Student: The target is a MoaD/ThiS family protein from Thorarchaeota archaeon.

Target sequence: MRVQVKLYATLREYAAPDNEIGASFEVQLIGNALEDLFKQLGFGMERAKIVMINGGSVVDLSTQLNEDDLVLIFPPVGGGVV

Starting nanobody: EVKLVESGGGLVQPGGSLRLSCAASGSISGFVAIGWYRQTPGKQRDLVADIIPLGRIVYGDSVKGRFTISRDNTKNTVYLQMNSLKPEDTAVYYCYGDYVYGDAYWGQGTQVTVSS

Predicted structure:
């Protein structure tokens, strides 16, 4: 299925190579759950503290995604100590 | 449509301080992310500071402990207090704001130069 993703702050290292800051990028998702999206993007739940789907907050990695969902993913506090 | 206008850039000696302001032409309370990026010639824009949902703040590693971001929703303004400035902080600083839908808003940038 196709979903649209926006990655914020320190998570942008996992964005598509040509993705502009603040722009969504398309993911051809294998599977249908939020955890499948995380796996395909290459990061675990500890890297993503806040997730919004179509403007609504979610906390459950088993949350089902639908075609053309807009998924915003935010890191935890801080970008590191150094 | 919201317009973002940066101010407060300039030339400063190492160890000095500057305060950047970003004034919005409309409400900033609806942004899911608002903050600052910076760019040096030939490089991509780097995260400086970002205010994200639940009032959380993310700083770039190179500025953590020296820079402080804040916002004033009643004035639709975001601030960046920059202390203990270093030559490597020399860059164009861009204000950035993003809603859930659509593309992000960017200011035109303000130059910060840290040089003796």
């Amino acid at each position: 299925m196709r979903v649209q993703v926006k990655l914020y702050a320190t998570l942008r290292e996992y964005a598509a190579p040509d993705n502009e800051i603040g722009a969504s990028f398309e993911v051809q998702l294998i599977g249908n759950a939020l955890e499948d999206l995380f796996k395909q993007l290459g990061f675990g739940m500890e890297r993503a503290k806040i997730v919004m789907i179509n403007g609504g907050s979610v906390v459950d990695l088993s949350t089902q995604l639908n075609e053309d969902d807009l998924v915003l993913i935010f890191p935890p506090v801080g970008g590191g100590v150094v | 449509e919201v317009k973002l206008v940066e101010s407060g850039g300039g030339l400063v000696q190492p160890g000095g301080s500057l305060r950047l302001s970003c004034a919005a032409s409309g409400s900033i309370s609806g942004f899911v992310a608002i903050g600052w990026y910076r760019q040096t010639p030939g490089k991509q824009r780097d995260l400086v500071a970002d205010i994200i949902p639940l009032g959380r703040i993310v700083y770039g590693d190179s500025v953590k402990g020296r820079f402080t971001i804040s916002r004033d929703n009643t004035k639709n303004t975001v601030y960046l207090q920059m202390n203990s400035l270093k030559p490597e902080d020399t860059a164009v600083y861009y204000c950035y704001g993003d809603y859930v839908y659509g593309d992000a808003y960017w200011g035109q940038g303000t130059q910060v130069t840290v040089s003796s």

Every structure and binding effect discussed here is computed, and none has been measured. The first mutant carries p.Tyr96Trp, in CDR3. How does it compare with the starting design?

Tutor: It is predicted to bind much more tightly, so it becomes the template. (Numbering runs straight along each chain.) Tyr96 rests against the target's Ile21 alone, while Trp96 also reaches the target's Tyr8 and Gly22. A likely reason is that tryptophan's larger aromatic surface covers more of this mostly apolar patch. Two contacts elsewhere disappear, Val58 with the target's Gly78 and a backbone hydrogen bond from Gly102 to Lys6, but Val100 gains a backbone bond to that same lysine.

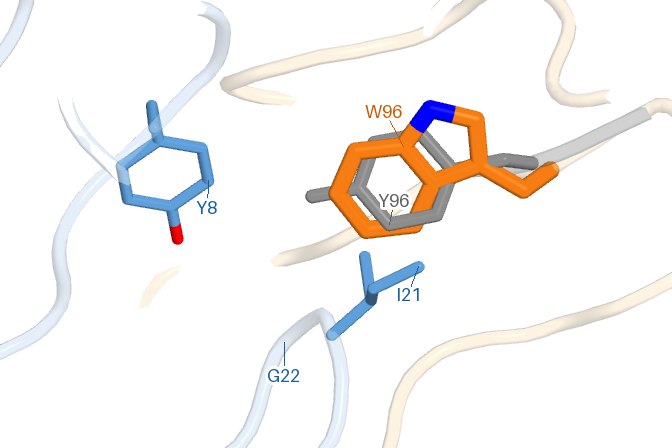
Close-up of p.Tyr96Trp, with the old side chain in gray, the new one in orange and the target's Tyr8, Ile21 and Gly22 in blue. The close-ups each come from a single predicted structure, whose polar contacts are dashed; some don't hold up in repeat predictions, and the text doesn't count them.

Student: Next is p.Val100Asn, also in CDR3. What does the polar side chain do there?

Tutor: The predicted effect is strongly negative, and the template stays. Val100 sits against the target's Gly55 and Leu72, and its backbone hydrogen-bonds to Lys6. Asn100 keeps only the Gly55 contact, and neighbouring Tyr99 loses its own backbone bond to Lys6. Asparagine's polarity probably suits the space beside Leu72 poorly.

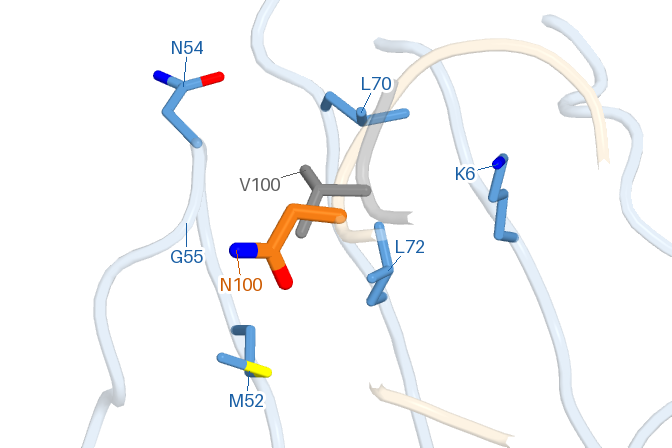
Close-up of p.Val100Asn with the target's Lys6, Met52, Asn54, Gly55, Leu70 and Leu72.

Student: The next swap is one position along: p.Tyr101Glu. Does a negative charge work there?

Tutor: This mutant is less likely to bind, by the model, and is not carried forward. Tyr101 lies against the target's Asn54 and Leu70. Glu101 loses Asn54 and makes only marginal contact with Leu70 and Lys6. The nearby lysine has the opposite charge, yet that does not seem to make up for the lost aromatic ring. Gly102 does regain its backbone bond to Lys6, without rescuing the prediction.

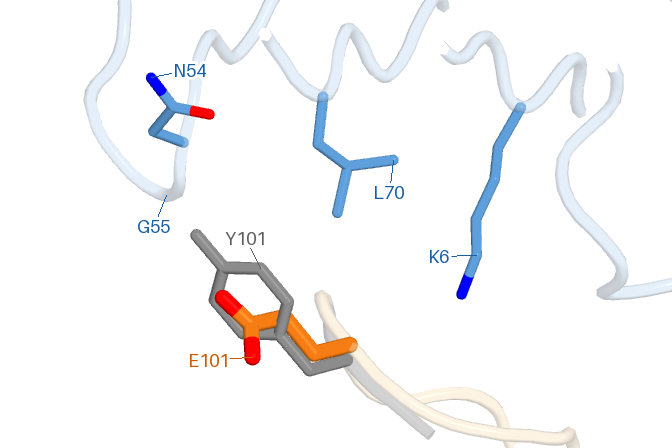
Close-up of p.Tyr101Glu with the target's Lys6, Asn54, Gly55 and Leu70.

Student: Now two swaps arrive together: p.Ile57Leu in CDR2 and p.Asp98Asn in CDR3. What happens to the salt bridge that Asp98 makes?

Tutor: It goes, yet the pair is predicted to be helpful, and this mutant becomes the template. Asp98 pairs with the target's Lys6 and hydrogen-bonds to Tyr8. Asn98 hydrogen-bonds to both and also touches Gly22. Leu57 finds slight contact with the target's Val77 and Gly79, where Ile57 had nothing steady. Asparagine can plausibly satisfy this polar spot without a charge, but the two swaps cannot be credited separately.

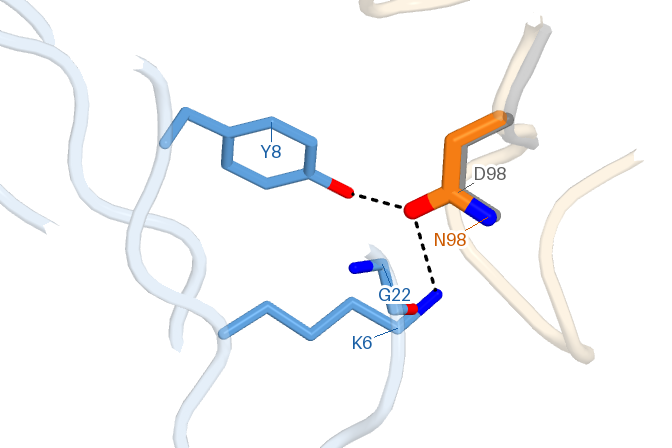
Close-up of p.Asp98Asn with the target's Lys6, Tyr8 and Gly22.

Student: What if the aspartate returns, as p.Asn98Asp, alongside p.Leu57Pro?

Tutor: That mutant is predicted to bind much more weakly, so the template holds. Asp98 recovers its salt bridge to Lys6 and keeps the Tyr8 hydrogen bond, but gives up Gly22. Pro57 loses the slight contacts Leu57 had. Proline's rigidity may disturb the CDR2 loop, though the double swap leaves the blame shared.

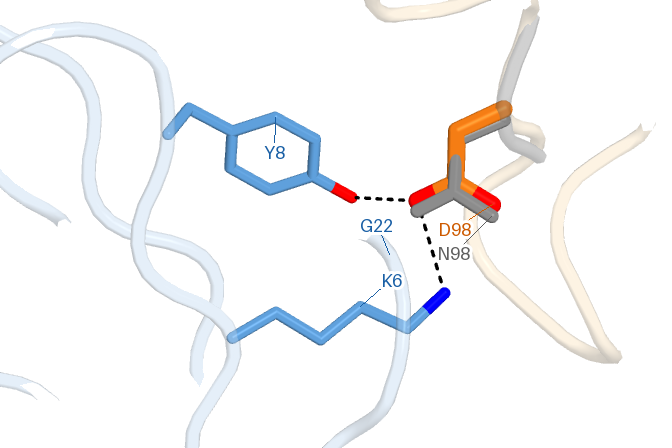
Close-up of p.Asn98Asp with the target's Lys6, Tyr8 and Gly22.

Student: Here is a single swap at the CDR2 position: p.Leu57Met. Does it matter?

Tutor: Hardly; it is predicted to be harmless, with binding about the same, and the template is kept. Leu57 grazes the target's Val77 and Gly79, and Met57 grazes only Val77. Both side chains are apolar and similar in size, which fits the lack of change.

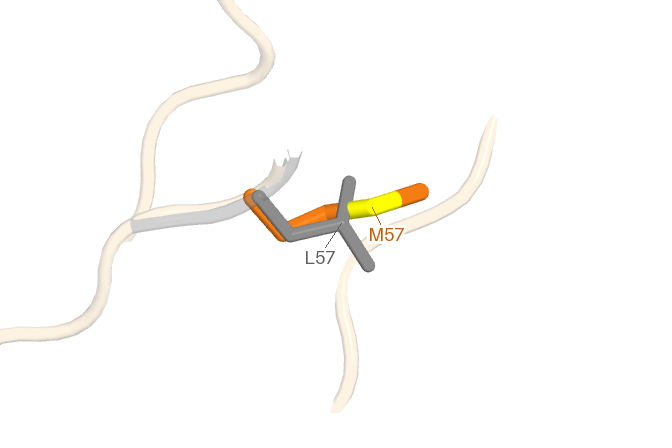
Close-up of p.Leu57Met, with no target residue close enough to be drawn.

Student: The next mutant has three swaps: p.Pro53Tyr in CDR2, with p.Tyr101Leu and p.Gly102Ser in CDR3. Does the new tyrosine find a partner?

Tutor: It does, but the predicted effect of the trio is negative, and the template is unchanged. Pro53 touches the target's Ile50 and Phe74; Tyr53 adds Met52 and a hydrogen bond to the target's Ser57. Ser102 keeps the backbone bond to Lys6. Leu101, however, has only marginal contact with Lys6 and Leu70, whereas Tyr101 sits firmly on Leu70. Losing that aromatic ring may outweigh the gains, but the trio does not prove it.

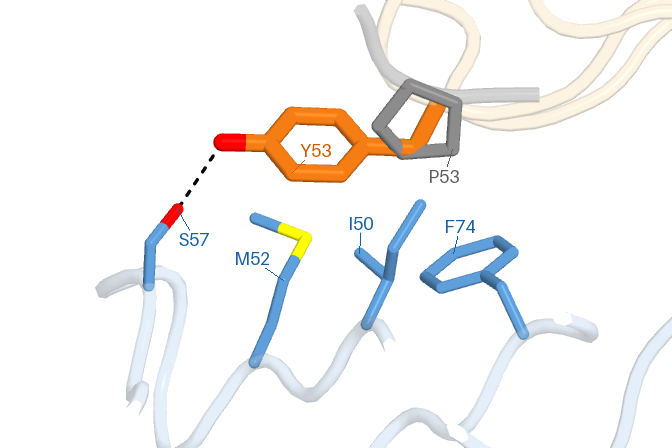
Close-up of p.Pro53Tyr with the target's Ile50, Met52, Ser57 and Phe74.

Student: Next, p.Leu57Ile is combined with p.Asn98Trp. Could a second tryptophan in CDR3 help?

Tutor: By the model, this mutant is much less likely to bind, and it is dropped. The prediction no longer settles on a reliable placement, so no new contacts can be read. What is at stake is Asn98's hydrogen bonding to the target's Lys6 and Tyr8, and its contact with Gly22. Tryptophan is far bulkier and less polar, a plausible mismatch, although Ile57 changes too.

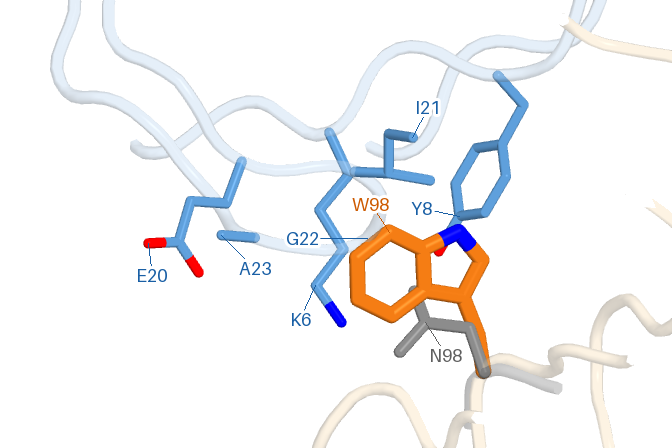
Close-up of p.Asn98Trp, laid onto the earlier design's pose, with the target's Lys6, Tyr8, Glu20, Ile21, Gly22 and Ala23.

Student: And a positive charge there, with p.Asn98Arg and p.Gly102Gln together?

Tutor: The pair is predicted to be very harmful, and the template remains. Again the modelled placement is too uncertain to give contacts. In the template, Asn98 hydrogen-bonds to Lys6 and Tyr8, and Gly102's backbone also bonds to Lys6. Arg98 would bring a positive charge towards the target's positive lysine, so repulsion is a fair inference. Gln102's share is unknown.

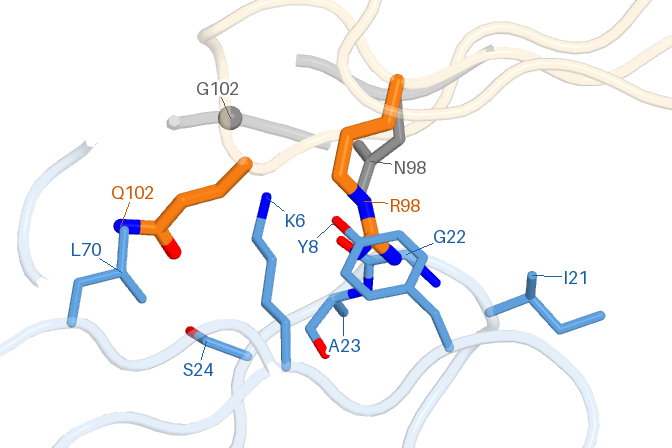
Close-up of p.Asn98Arg and p.Gly102Gln, laid onto the earlier design's pose, with the target's Lys6, Tyr8, Ile21, Gly22, Ala23, Ser24 and Leu70.

Student: Three more swaps come next: p.Ile52Leu and p.Arg56Asn in CDR2, and p.Tyr99Arg in CDR3. What do they change?

Tutor: Together they are predicted to bind more tightly, and this mutant is the new template. Leu52 touches the target's Pro75 as well as Phe74, which Ile52 already met. Asn56 stays against Val77, as Arg56 did, and Arg99 keeps the backbone bond to Lys6 that Tyr99 made. Elsewhere, Leu57 gains a backbone-to-backbone hydrogen bond with the target's Gly78, and Tyr101 touches Asn54 again. The added CDR2 contacts may help, but no single swap can claim the gain.

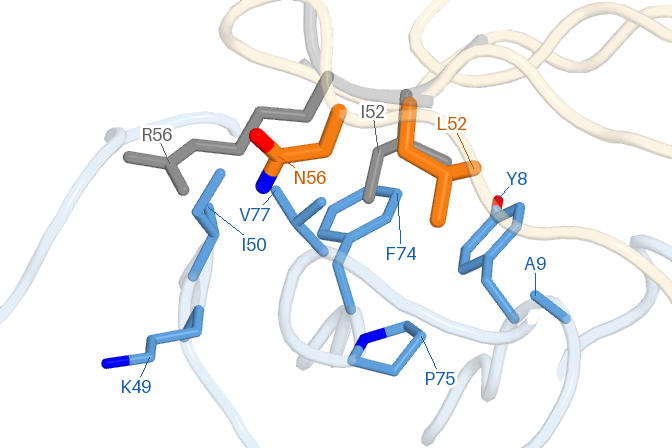
Close-up of p.Arg56Asn and p.Ile52Leu with the target's Tyr8, Ala9, Lys49, Ile50, Phe74, Pro75 and Val77.

Student: Now an aromatic set: p.Val32Phe in CDR1, p.Pro53Tyr in CDR2 and p.Asn98Tyr in CDR3. Does more ring surface pay off?

Tutor: No, the predicted effect is strongly negative, and the template stands. Val32 rests on the target's Met52 and Phe74, Pro53 on those two plus Ile50, and Asn98 hydrogen-bonds to Lys6, Tyr8 and the backbone of Gly22. With all three replaced, the model finds no dependable placement. Crowding by three larger side chains is plausible, but which one matters most is open.

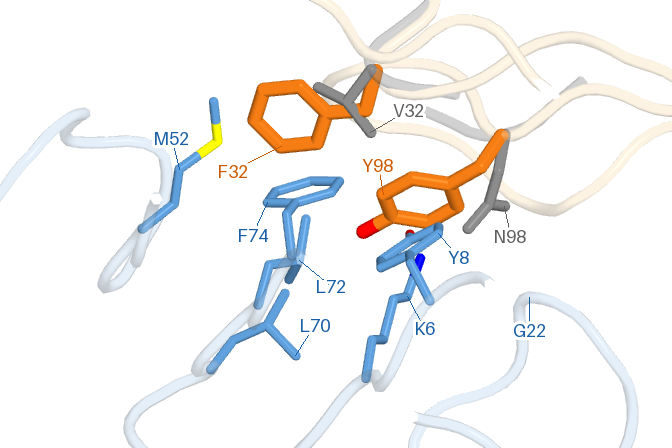
Close-up of p.Asn98Tyr and p.Val32Phe, laid onto the earlier design's pose, with the target's Lys6, Tyr8, Gly22, Met52, Leu70, Leu72 and Phe74.

Student: The next trio is p.Asn56Met in CDR2, with p.Trp96Val and p.Tyr101Ile in CDR3. Can aliphatic side chains take over?

Tutor: This mutant is predicted to bind much more weakly, and it is set aside. Trp96 covers the target's Tyr8, Ile21 and Gly22, while Tyr101 touches Asn54 and Leu70 and hydrogen-bonds to Asn54's backbone. Asn56 lies on Val77. The mutant's own placement is unreliable, but removing two aromatic residues is a likely cause.

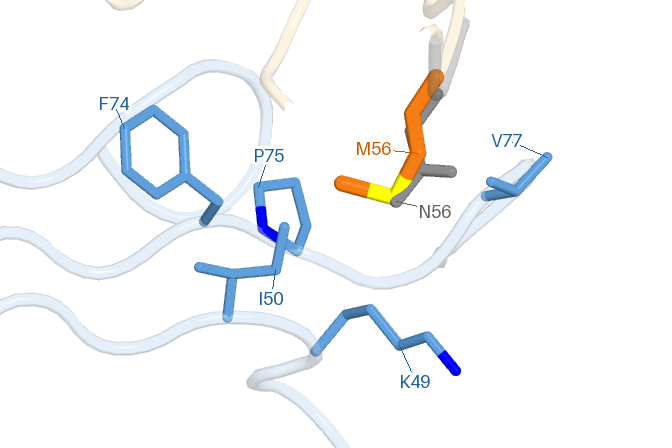
Close-up of p.Asn56Met with the target's Lys49, Ile50, Phe74, Pro75 and Val77.

Student: What about p.Val32Phe with p.Leu52Ile?

Tutor: The pair is predicted to be very harmful, so the template is retained. Phe32 holds the same target residues as Val32, Met52 and Phe74. Ile52 keeps Phe74 but loses Pro75. The other losses are in CDR3: Asn98's hydrogen bond to Lys6, Val100's contact with Leu72 and Tyr101's with Asn54. The bulkier Phe32 may be shifting its neighbours, though the swaps are not separated.

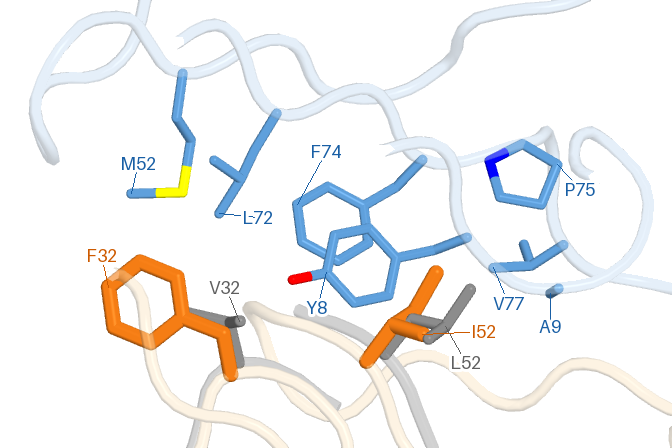
Close-up of p.Val32Phe and p.Leu52Ile with the target's Tyr8, Ala9, Met52, Leu72, Phe74, Pro75 and Val77.

Student: Next come p.Val58Thr in CDR2, and p.Asn98Ser and p.Tyr101Val in CDR3. Are these milder replacements tolerated?

Tutor: Not by the model, which makes this mutant much less likely to bind; the template stays. Thr58 still touches the target's Ala9. Ser98 keeps Tyr8 but loses its links to Lys6 and Gly22, and Val101 drops Asn54 and only grazes Leu70 and Lys6. The smaller side chains probably reach too little, with the blame undivided.

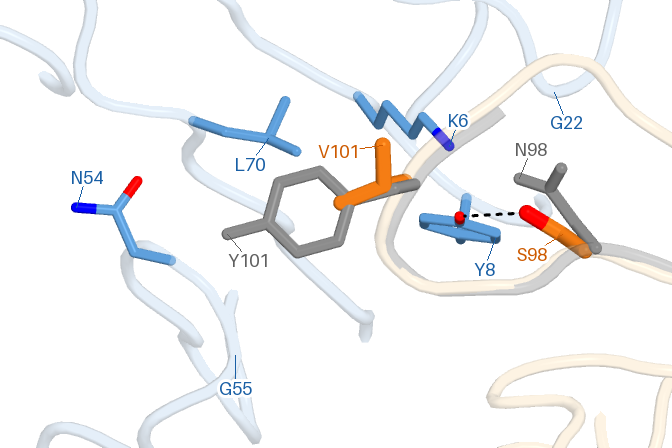
Close-up of p.Asn98Ser and p.Tyr101Val with the target's Lys6, Tyr8, Gly22, Asn54, Gly55 and Leu70.

Student: A single swap again: p.Asn56Leu. Does an apolar residue suit CDR2 here?

Tutor: It suits it about as well as asparagine: the predicted effect is neutral, and the template is kept. Both Asn56 and Leu56 rest against the target's Val77. That shared contact may explain why the change in polarity costs nothing.

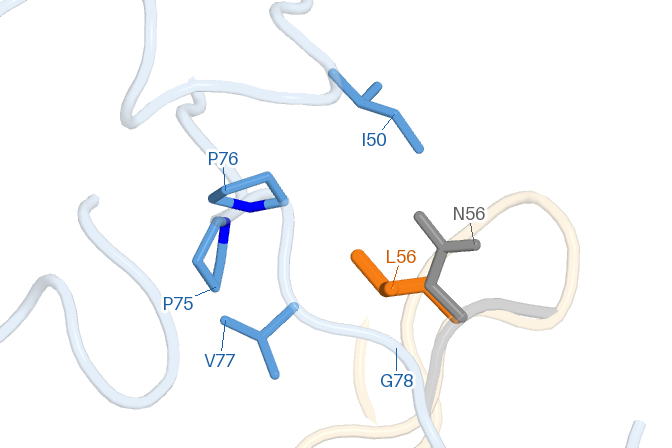
Close-up of p.Asn56Leu with the target's Ile50, Pro75, Pro76, Val77 and Gly78.

Student: Then p.Asp50Ile and p.Leu57Tyr, both in CDR2?

Tutor: Together they are predicted to be harmful, and they are not adopted. Position 50 makes slight contact with the target's Ala9 either way. Leu57's backbone bond to Gly78 is lost, leaving Tyr57 only grazing Val77. That lost bond is the clearest change, but Ile50 could contribute.

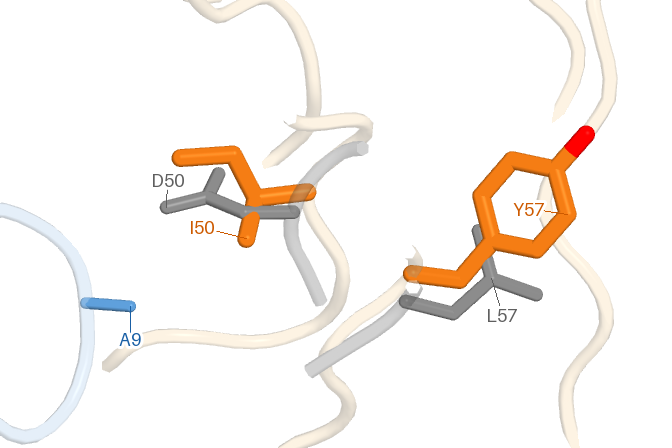
Close-up of p.Leu57Tyr and p.Asp50Ile with the target's Ala9.

Student: What does p.Ala33Phe, in CDR1, do?

Tutor: It is predicted to bind much more weakly, and the template remains. Ala33 lies against the target's Tyr8. With Phe33 the model no longer gives a trustworthy placement. There is probably little room for a side chain so much larger than alanine.

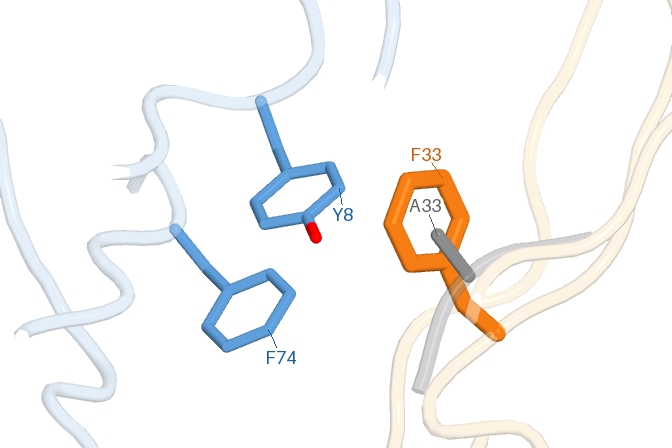
Close-up of p.Ala33Phe with the target's Tyr8 and Phe74.

Student: And p.Tyr59Asp in CDR2 with p.Val100Ile in CDR3?

Tutor: The pair is predicted to be harmless, with no real change, so the template is not replaced. Ile100 keeps everything Val100 has: the backbone bond to Lys6 and the contacts with Gly55 and Leu72. Both are apolar and branched. Position 59 is marginal before and after, and Tyr101 loses its contact with Asn54 at no evident cost.

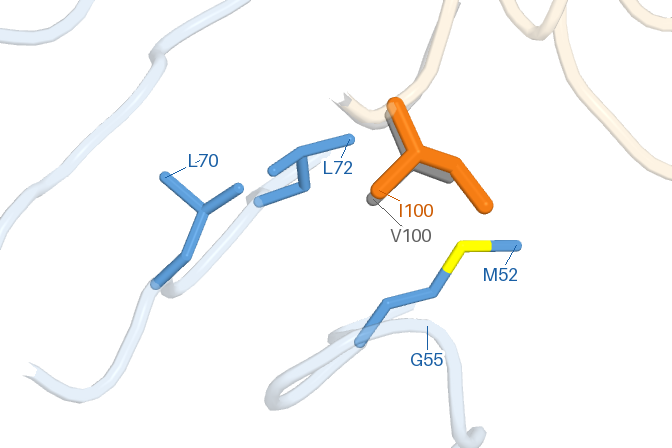
Close-up of p.Val100Ile with the target's Met52, Gly55, Leu70 and Leu72.

Student: Which design finishes as the best?

Tutor: The template with Leu52, Asn56, Leu57, Trp96, Asn98 and Arg99, which is predicted to bind much more tightly than the starting design.

Final design: EVKLVESGGGLVQPGGSLRLSCAASGSISGFVAIGWYRQTPGKQRDLVADILPLGNLVYGDSVKGRFTISRDNTKNTVYLQMNSLKPEDTAVYYCWGNRVYGDAYWGQGTQVTVSS

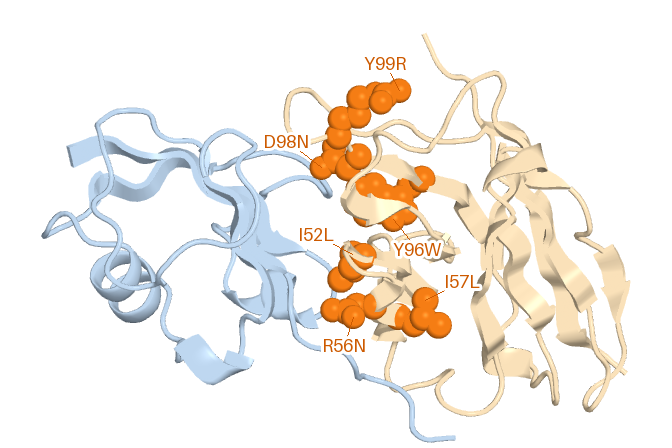
The whole final complex, with the target in pale blue, the binder in pale orange and the side chains that differ from the start as orange spheres.

Student: So what does this target want from a binder?

Tutor: The predictions favor a CDR3 that does most of the work. Position 96 wants a broad aromatic, with tryptophan clearly ahead of tyrosine over Tyr8, Ile21 and Gly22. Position 100 wants a small, branched apolar residue against Gly55 and Leu72; valine and isoleucine look interchangeable, and asparagine does not fit. Position 101 favors tyrosine: glutamate alone is worse, and leucine, isoleucine and valine all appear in weaker mutants, though never alone.

At position 98, asparagine looks best placed to serve Lys6, Tyr8 and Gly22. Aspartate, serine, arginine, tryptophan and tyrosine all fall in weaker designs, but always alongside other swaps, so that preference is less certain.

In CDR1, the predictions favor keeping Ala33 small, and probably Val32 too. In CDR2, apolar residues at 52 and 53 meet Phe74 and its neighbours. Position 56 accepts asparagine or leucine against Val77, and position 57 accepts leucine or methionine, while proline and tyrosine there come with losses. The things to avoid are bulk beside Tyr8, polarity beside Leu72 and, more tentatively, extra positive charge near Lys6.